# Editing a nanobody against a DUF3263 domain-containing protein

The target was a DUF3263 domain-containing protein from Microbacterium sp. CSI-V.

Target sequence: MAAIEVMSLLDFEEEWPRWSGRKDEAIRSRFGVSPARYFQVLHRAIEAPEAEAARPMLVRRLRRLRDAGDAEQRRRLA

Starting nanobody, numbered sequentially: QVQLQESGGGLVQAGGSLRLTCALSERIPSGSTLGWFRQPPGKEREFVASLFVGFGYKHYTDSVKGRFTISRDNAENTLYLQMNSLKTEDTAVYYCAAGSDPDPEDPEDWDYWGQGTQVTVSS

The predicted pose of the binder on its target:
Amino acid sequence: MAAIEVMSLLDFEEEWPRWSGRKDEAIRSRFGVSPARYFQVLHRAIEAPEAEAARPMLVRRLRRLRDAGDAEQRRRLA
Amino acid sequence: QVQLQESGGGLVQAGGSLRLTCALSERIPSGSTLGWFRQPPGKEREFVASLFVGFGYKHYTDSVKGRFTISRDNAENTLYLQMNSLKTEDTAVYYCAAGSDPDPEDPEDWDYWGQGTQVTVSS
């Protein structure tokens, strides 16, 4: 499988901002990888300097989503 | 080196519920994957569920979708598997696992394993 380009991942996240079964299917069709692999790659991609330089607001949002999933969002409100 | 220890297994009637707990000896960094596998009697270890630490993506084998829920408590360094609507074919030794970049369904890709806890579902 060819490497997934960082900018392609960011374009896809702009198009599909919320997780769903339809997004999972789109991931397989667009990138040829499982959604599990996709999120591993996305996790690395949002730390790439070119990602933040090109799309700082999107990258900030994605980092918040990553951190919310990691820390269980409900606890952050307490 | 992280240590994993399962608990919560036991004997339960079909249709019942159990919650498995996996205690981790240290916090797992964002970007890691946590998971549950099971080994039915006389069969090879098979994938049940995974949770990506970061974004929270969860993946389940088809036979448990809608019945099992993987989750974790970051503050407690604990992974859970809530098992509902249990069937006799869910009888197995259940293992928790952790890896940095596993293909979730490939046991060879996971770095750390627990000792296992027995779940027996009677009819």
């Amino acid at each position: 499988m060819a490497a997934i380009e960082v900018m392609s991942l960011l374009d896809f996240e702009e198009e599909w901002p919320r997780w769903s079964g339809r997004k999972d299917e789109a991931i397989r069709s667009r990138f040829g990888v499982s959604p599990a692999r996709y999120f591993q790659v996305l996790h690395r991609a949002i730390e790439a300097p070119e990602a933040e330089a090109a799309r700082p607001m999107l990258v900030r949002r994605l980092r918040r989503l990553r951190d919310a999933g990691d820390a269980e969002q409900r606890r952050r409100l307490a | 080196q992280v240590q994993l220890q399962e608990s919560g297994g036991g004997l339960v009637q079909a249709g019942g519920s159990l919650r498995l707990t996996c205690a981790l000896s240290e916090r797992i960094p964002s970007g890691s994957t946590l998971g549950w596998f099971r080994q039915p009697p006389g069969k090879e270890r098979e994938f049940v569920a995974s949770l990506f630490v970061g974004f929270g993506y969860k993946h389940y084998t088809d036979s448990v979708k809608g019945r099992f829920t993987i989750s974790r408590d970051n503050a407690e360094n604990t992974l859970y598997l809530q098992m509902n609507s249990l069937k006799t074919e869910d009888t197995a030794v259940y293992y928790c696992a952790a890896g940095s970049d596993p293909d979730p369904e490939d046991p060879e890709d996971w770095d750390y394993w627990g000792q296992g806890t027995q779940v027996t579902v009677s009819s």

All structures and outcomes were computed rather than measured, with each edit judged by how a model scored the predicted interface.

## 1. R27K/F55E/G56R

R27K in CDR1, with F55E/G56R in CDR2, was predicted to diminish binding greatly relative to the starting design, which remained the baseline. Binder F55 had packed against target F39, L42, H43, L65 and R66, while G56 grazed target G69 and R27 had no stable partner. The candidate could not be placed reliably. Glutamate probably suited the largely nonpolar F55 pocket poorly, but its effect was not isolated.

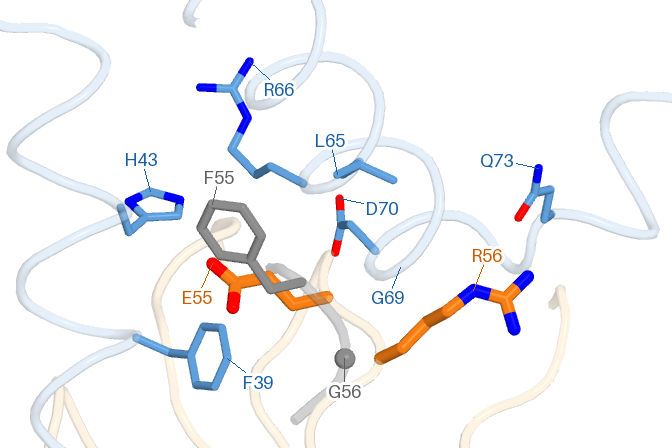
F55E/G56R laid onto the baseline pose, with old side chains gray, new ones orange and target residues, including F39, H43, L65, R66 and G69, blue. Throughout, dashed lines are the polar contacts of just the one model drawn; only those that persist from model to model count as bonds in the text.

## 2. F52Q/V53T/G56A

The predicted effect of F52Q/V53T/G56A, all in CDR2, was strongly negative. Binder F52 had rested against target F39, Q40 and H43, whereas V53 and G56 made only glancing contacts. No dependable pose emerged. Loss of the aromatic ring was a plausible cause, though either accompanying edit could have contributed.

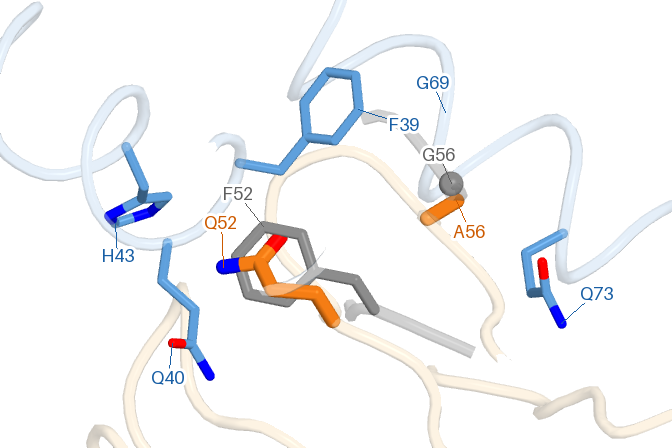
F52Q/G56A with target F39, Q40, H43, G69 and Q73.

## 3. G31S/Y57M/D101S

With one edit in each CDR, G31S/Y57M/D101S was far inferior by the score. In the baseline, binder Y57 lay against target W19, D24, P35, A36 and F39 and hydrogen-bonded to D24. The binder's G31 backbone bonded to target H43, and its D101 formed a salt bridge with target R44. With all three sites altered and the resulting pose uncertain, the loss could not be apportioned.

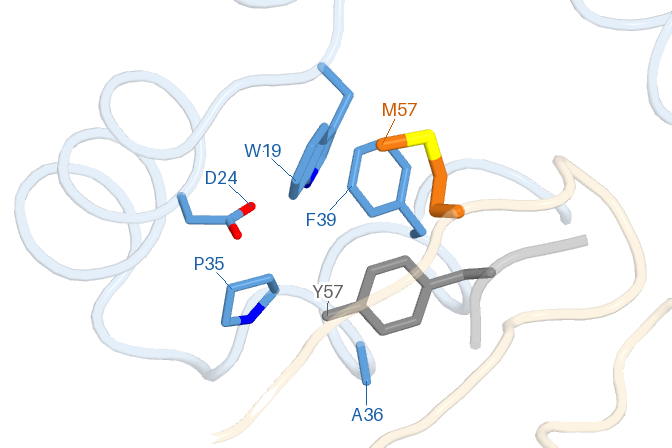
Y57M among target W19, D24, P35, A36 and F39.

## 4. D101L

D101L in CDR3 was predicted to diminish binding. The salt bridge to target R44 gave way to leucine packing against target Q40. Elsewhere, binder T33 gained a hydrogen bond to target Q40, and binder L51 and R72 engaged target Q73. These additions apparently did not repay the lost charge pair, and the edit was dropped.

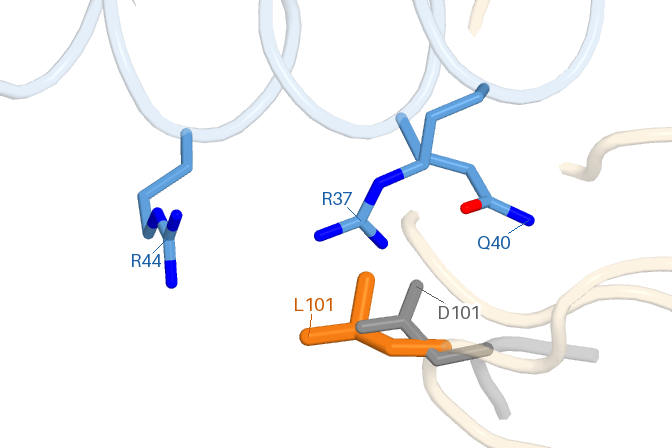
D101L beside target R37, Q40 and R44.

## 5. G56R

On its own, the CDR2 edit G56R had a strongly negative predicted effect. Glycine had just brushed target G69, and arginine left the binder without a reliable placement. The loop may have needed glycine's small size or backbone freedom. This edit alone could therefore have accounted for the outcome of candidate 1.

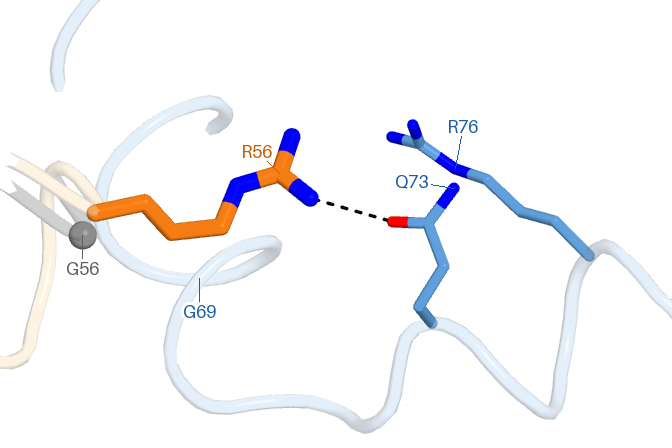
G56R near target G69, Q73 and R76.

## 6. Y57I

By the score, Y57I in CDR2 was far inferior to the baseline. Tyrosine had offered a broad ring to the patch around target W19, P35 and F39, along with a hydrogen bond to target D24. Isoleucine, which has neither ring nor hydroxyl, gave no trustworthy pose. Hydrophobicity alone seemed insufficient here.

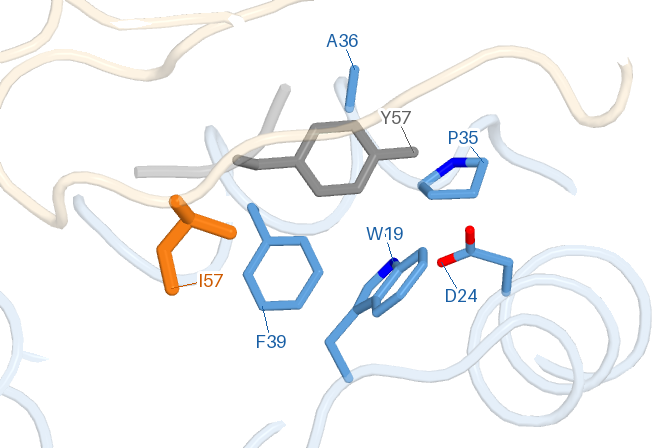
Y57I with target W19, D24, P35, A36 and F39.

## 7. G54L

G54L, also in CDR2, was predicted to diminish binding sharply. Glycine had lightly touched target H43, R66 and D70, and the leucine variant did not settle into a credible complex. A bulky side chain may have crowded this close approach or distorted the turn carrying binder F55.

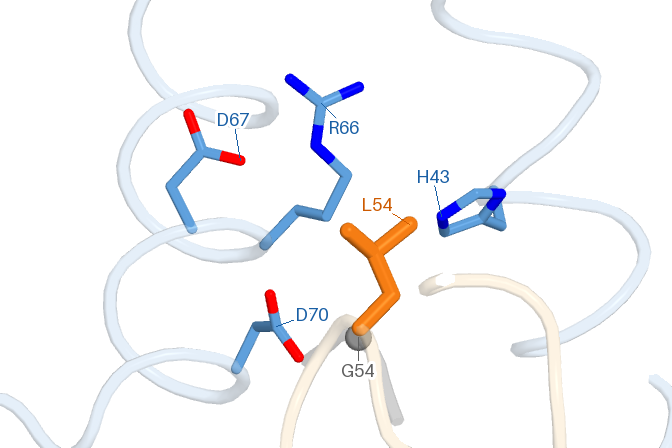
G54L laid onto the baseline pose near target H43, R66, D67 and D70.

## 8. S30D/Y57T/P102I

For S30D/Y57T/P102I, spanning the three CDRs, the predicted effect was strongly negative. Binder S30 had hydrogen-bonded to target H43, and the P102 backbone to target Q40. The new pose was too uncertain to interpret. Removing the binder's Y57 ring was a likely contributor, given candidate 6, but the edits were not separated.

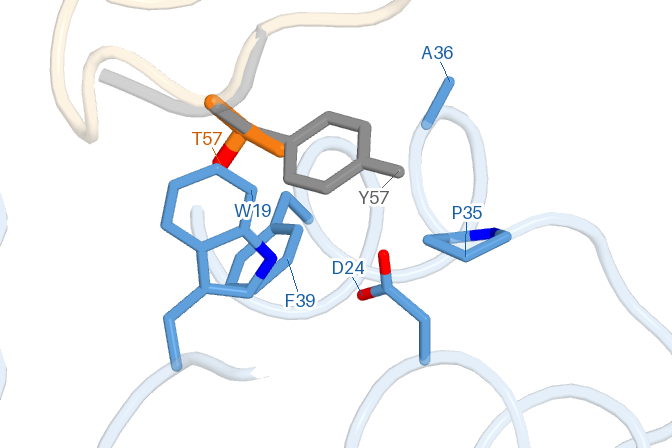
Y57T laid onto the baseline pose among target W19, D24, P35, A36 and F39.

## 9. P102V

P102V in CDR3 was predicted to boost binding, and the candidate became the baseline. Valine kept the backbone hydrogen bond that proline had made to target Q40, so the contacts did not explain the gain. Possibly valine relaxed proline's constraint while its branched side chain still supported the loop's shape.

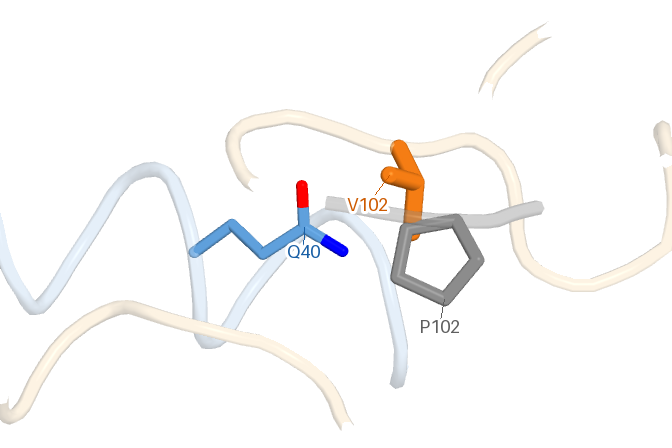
P102V beside target Q40.

## 10. T33I/K58T/D109E

T33I/K58T/D109E, one edit per CDR, proved far inferior by the score and was discarded. Binder position 33 exchanged a faint contact with target Q40 for one with A36. Binder positions 58 and 109, previously unengaged, now skimmed target W19 and R37, respectively. Two backbone hydrogen bonds disappeared, from binder G31 to target H43 and from binder V102 to target Q40, suggesting that the loops had shifted unfavorably.

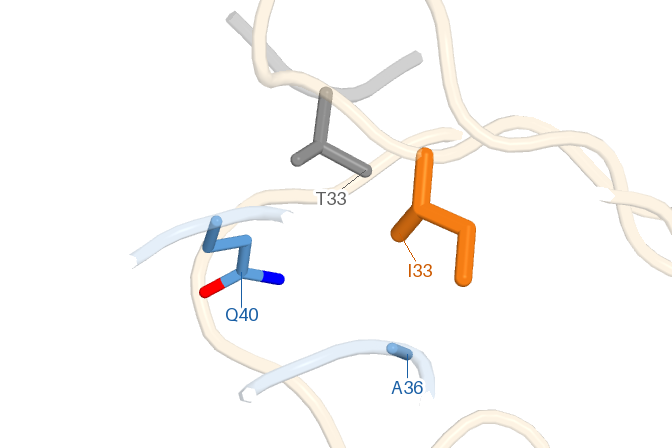
T33I with target A36 and Q40.

## 11. G31N/K58T/P104V

G31N/K58T/P104V, again one edit per CDR, had a positive predicted effect, and all three were carried forward. Binder N31 packed against target H43 in place of glycine's backbone bond, T58 grazed target W19, and V104 lay on target A36 as proline had. The binder's D101 and V102 gained backbone hydrogen bonds to target Q40 and R37, respectively, and its Y57 picked up packing against target D24.

CDR3 may have seated better, though no single edit could be credited. K58T had also appeared in candidate 10, so it evidently did not dictate the outcome alone.

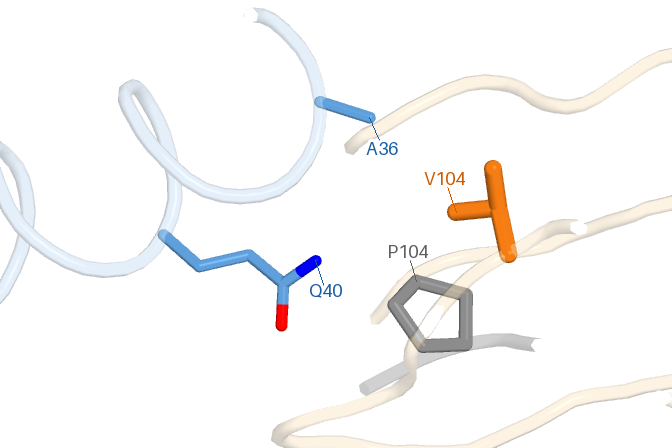
P104V near target A36 and Q40.

## 12. P29F

The CDR1 edit P29F was inferior by the score and was not kept. Neither proline nor phenylalanine touched the target consistently, so the contacts offered no explanation. An indirect change in loop shape was possible.

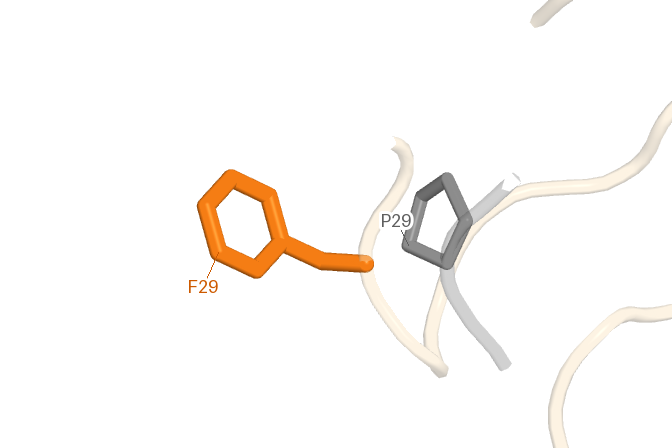
P29F, with no target residue close enough to be drawn.

## 13. T58D

T58D in CDR2 was predicted to boost binding and entered the baseline. Threonine had scarcely reached target W19, whereas aspartate packed against target Q73 and formed a salt bridge with target R76. The position had now gone from positive through neutral to negative, and complementing the nearby arginine was the likely benefit.

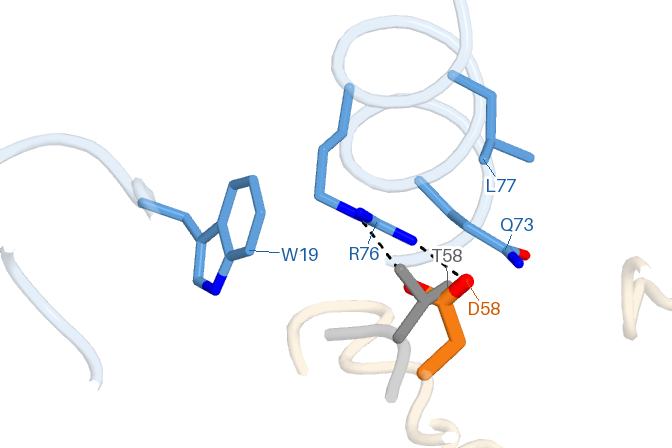
T58D with target W19, Q73, R76 and L77.

## 14. V102A

The predicted effect of V102A in CDR3 was strongly negative. Valine's backbone had hydrogen-bonded to target R37 and Q40, but alanine yielded no convincing pose. Since alanine has the same backbone groups, the side chain probably mattered by shaping the loop, which both valine and proline restrict more than alanine does.

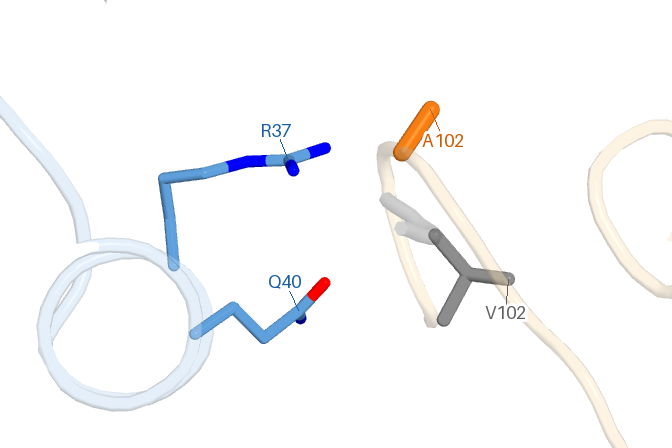
V102A laid onto the baseline pose beside target R37 and Q40.

## 15. G56S

G56S in CDR2 was predicted to diminish binding greatly. Where glycine had brushed target G69 and Q73, serine packed against G69 and hydrogen-bonded to its backbone. Binder S71 and Y80 also met target L77. However, binder D58, T69 and R72 lost their packing against target Q73, L77 and D70, respectively. Even a small side chain seemed to displace the neighboring surface, at a cost exceeding the value of its new bond.

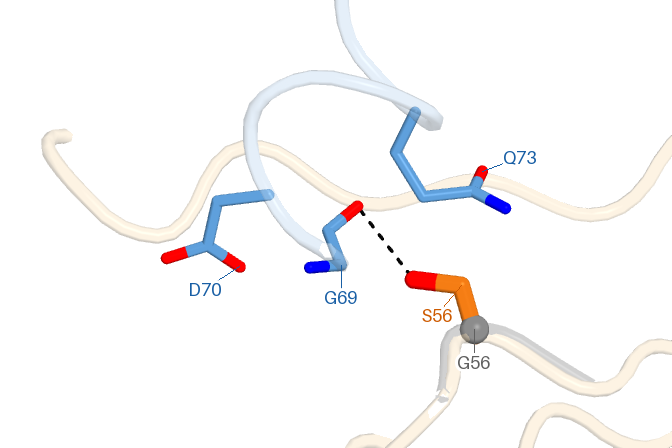
G56S near target G69, D70 and Q73.

## 16. N31D/G54H/D101E

Spread over the three CDRs, N31D/G54H/D101E was far inferior by the score. Binder N31 had rested on target H43, G54 had grazed target R66, and D101 had paired with target R37 and R44 while its backbone bonded to Q40. The candidate's placement was unresolved. Replacing binder G54 was suspect after candidate 7, although the new charge at 31 or the longer acid at 101 could also have mattered.

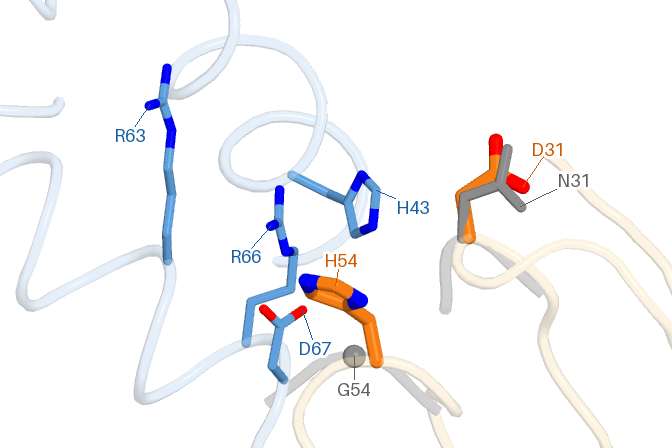
N31D/G54H laid onto the baseline pose near target H43, R63, R66 and D67.

## 17. S30H

S30H in CDR1 had a strongly negative predicted effect, leaving the baseline unchanged. Serine had hydrogen-bonded to target H43; histidine instead bonded to and packed against target D67. Framework residue T69 also lost its packing on target L77. The larger side chain may have tilted the binder in reaching its new partner.

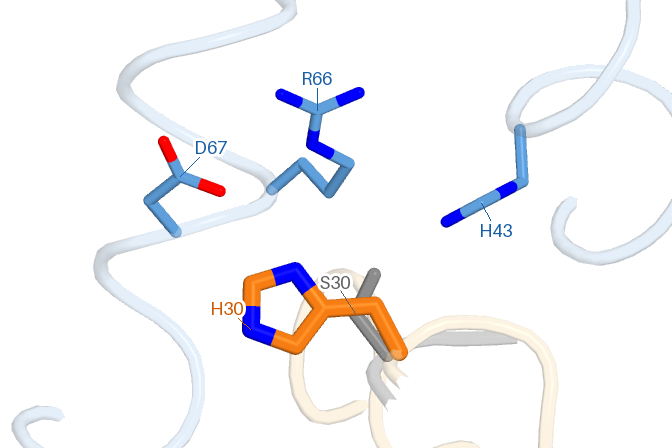
S30H with target H43, R66 and D67.

## The final design

Candidate 13 was the best overall and far superior to the start by the score, with a confidently predicted interface. Relative to the starting sequence, it carried G31N/K58D/P102V/P104V.

Final sequence: QVQLQESGGGLVQAGGSLRLTCALSERIPSNSTLGWFRQPPGKEREFVASLFVGFGYDHYTDSVKGRFTISRDNAENTLYLQMNSLKTEDTAVYYCAAGSDVDVEDPEDWDYWGQGTQVTVSS

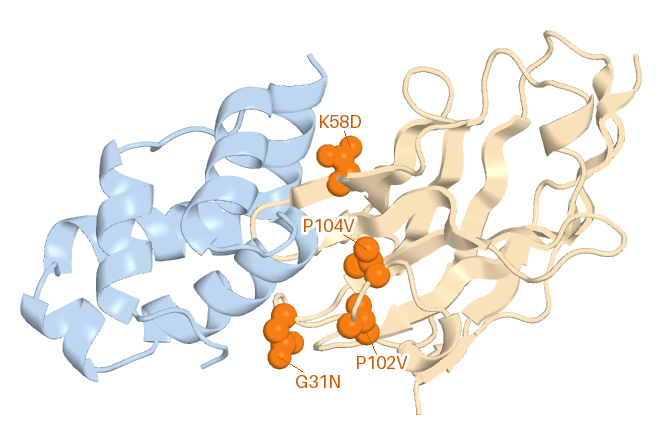
The final complex, with the target pale blue, the binder pale orange and side chains that differ from the start as orange spheres.

## What this target wanted from a binder

The predictions favored an aromatic CDR2 gathered around target F39. Binder F52 covered target Q40 and H43, F55 reached target L42 and L65, and Y57 combined ring packing with a hydrogen bond to target D24. Of these, only Y57 was tested alone. Glycines at binder positions 54 and 56 were favored despite their minimal contacts.

Around that core, the predictions favored acids facing the target's arginines: binder D58 for target R76, and binder D101 for target R37 and R44. In the binder's CDR3, valine at 102 outperformed proline and alanine, and in CDR1 a small serine at 30 supplied a hydrogen bond to target H43. Binder N31 and V104 were supported only as part of a combined change. Binder L51 and framework residues T69, I70 and R72, none of them edited, completed the interface along target D70, Q73 and L77.

In the binder, the predictions argued against adding side chains at 54 or 56, removing the ring at 57, replacing the acid at 101 with a nonpolar residue, or placing bulky rings at 29 or 30. New contacts were generally not favored when they displaced established ones.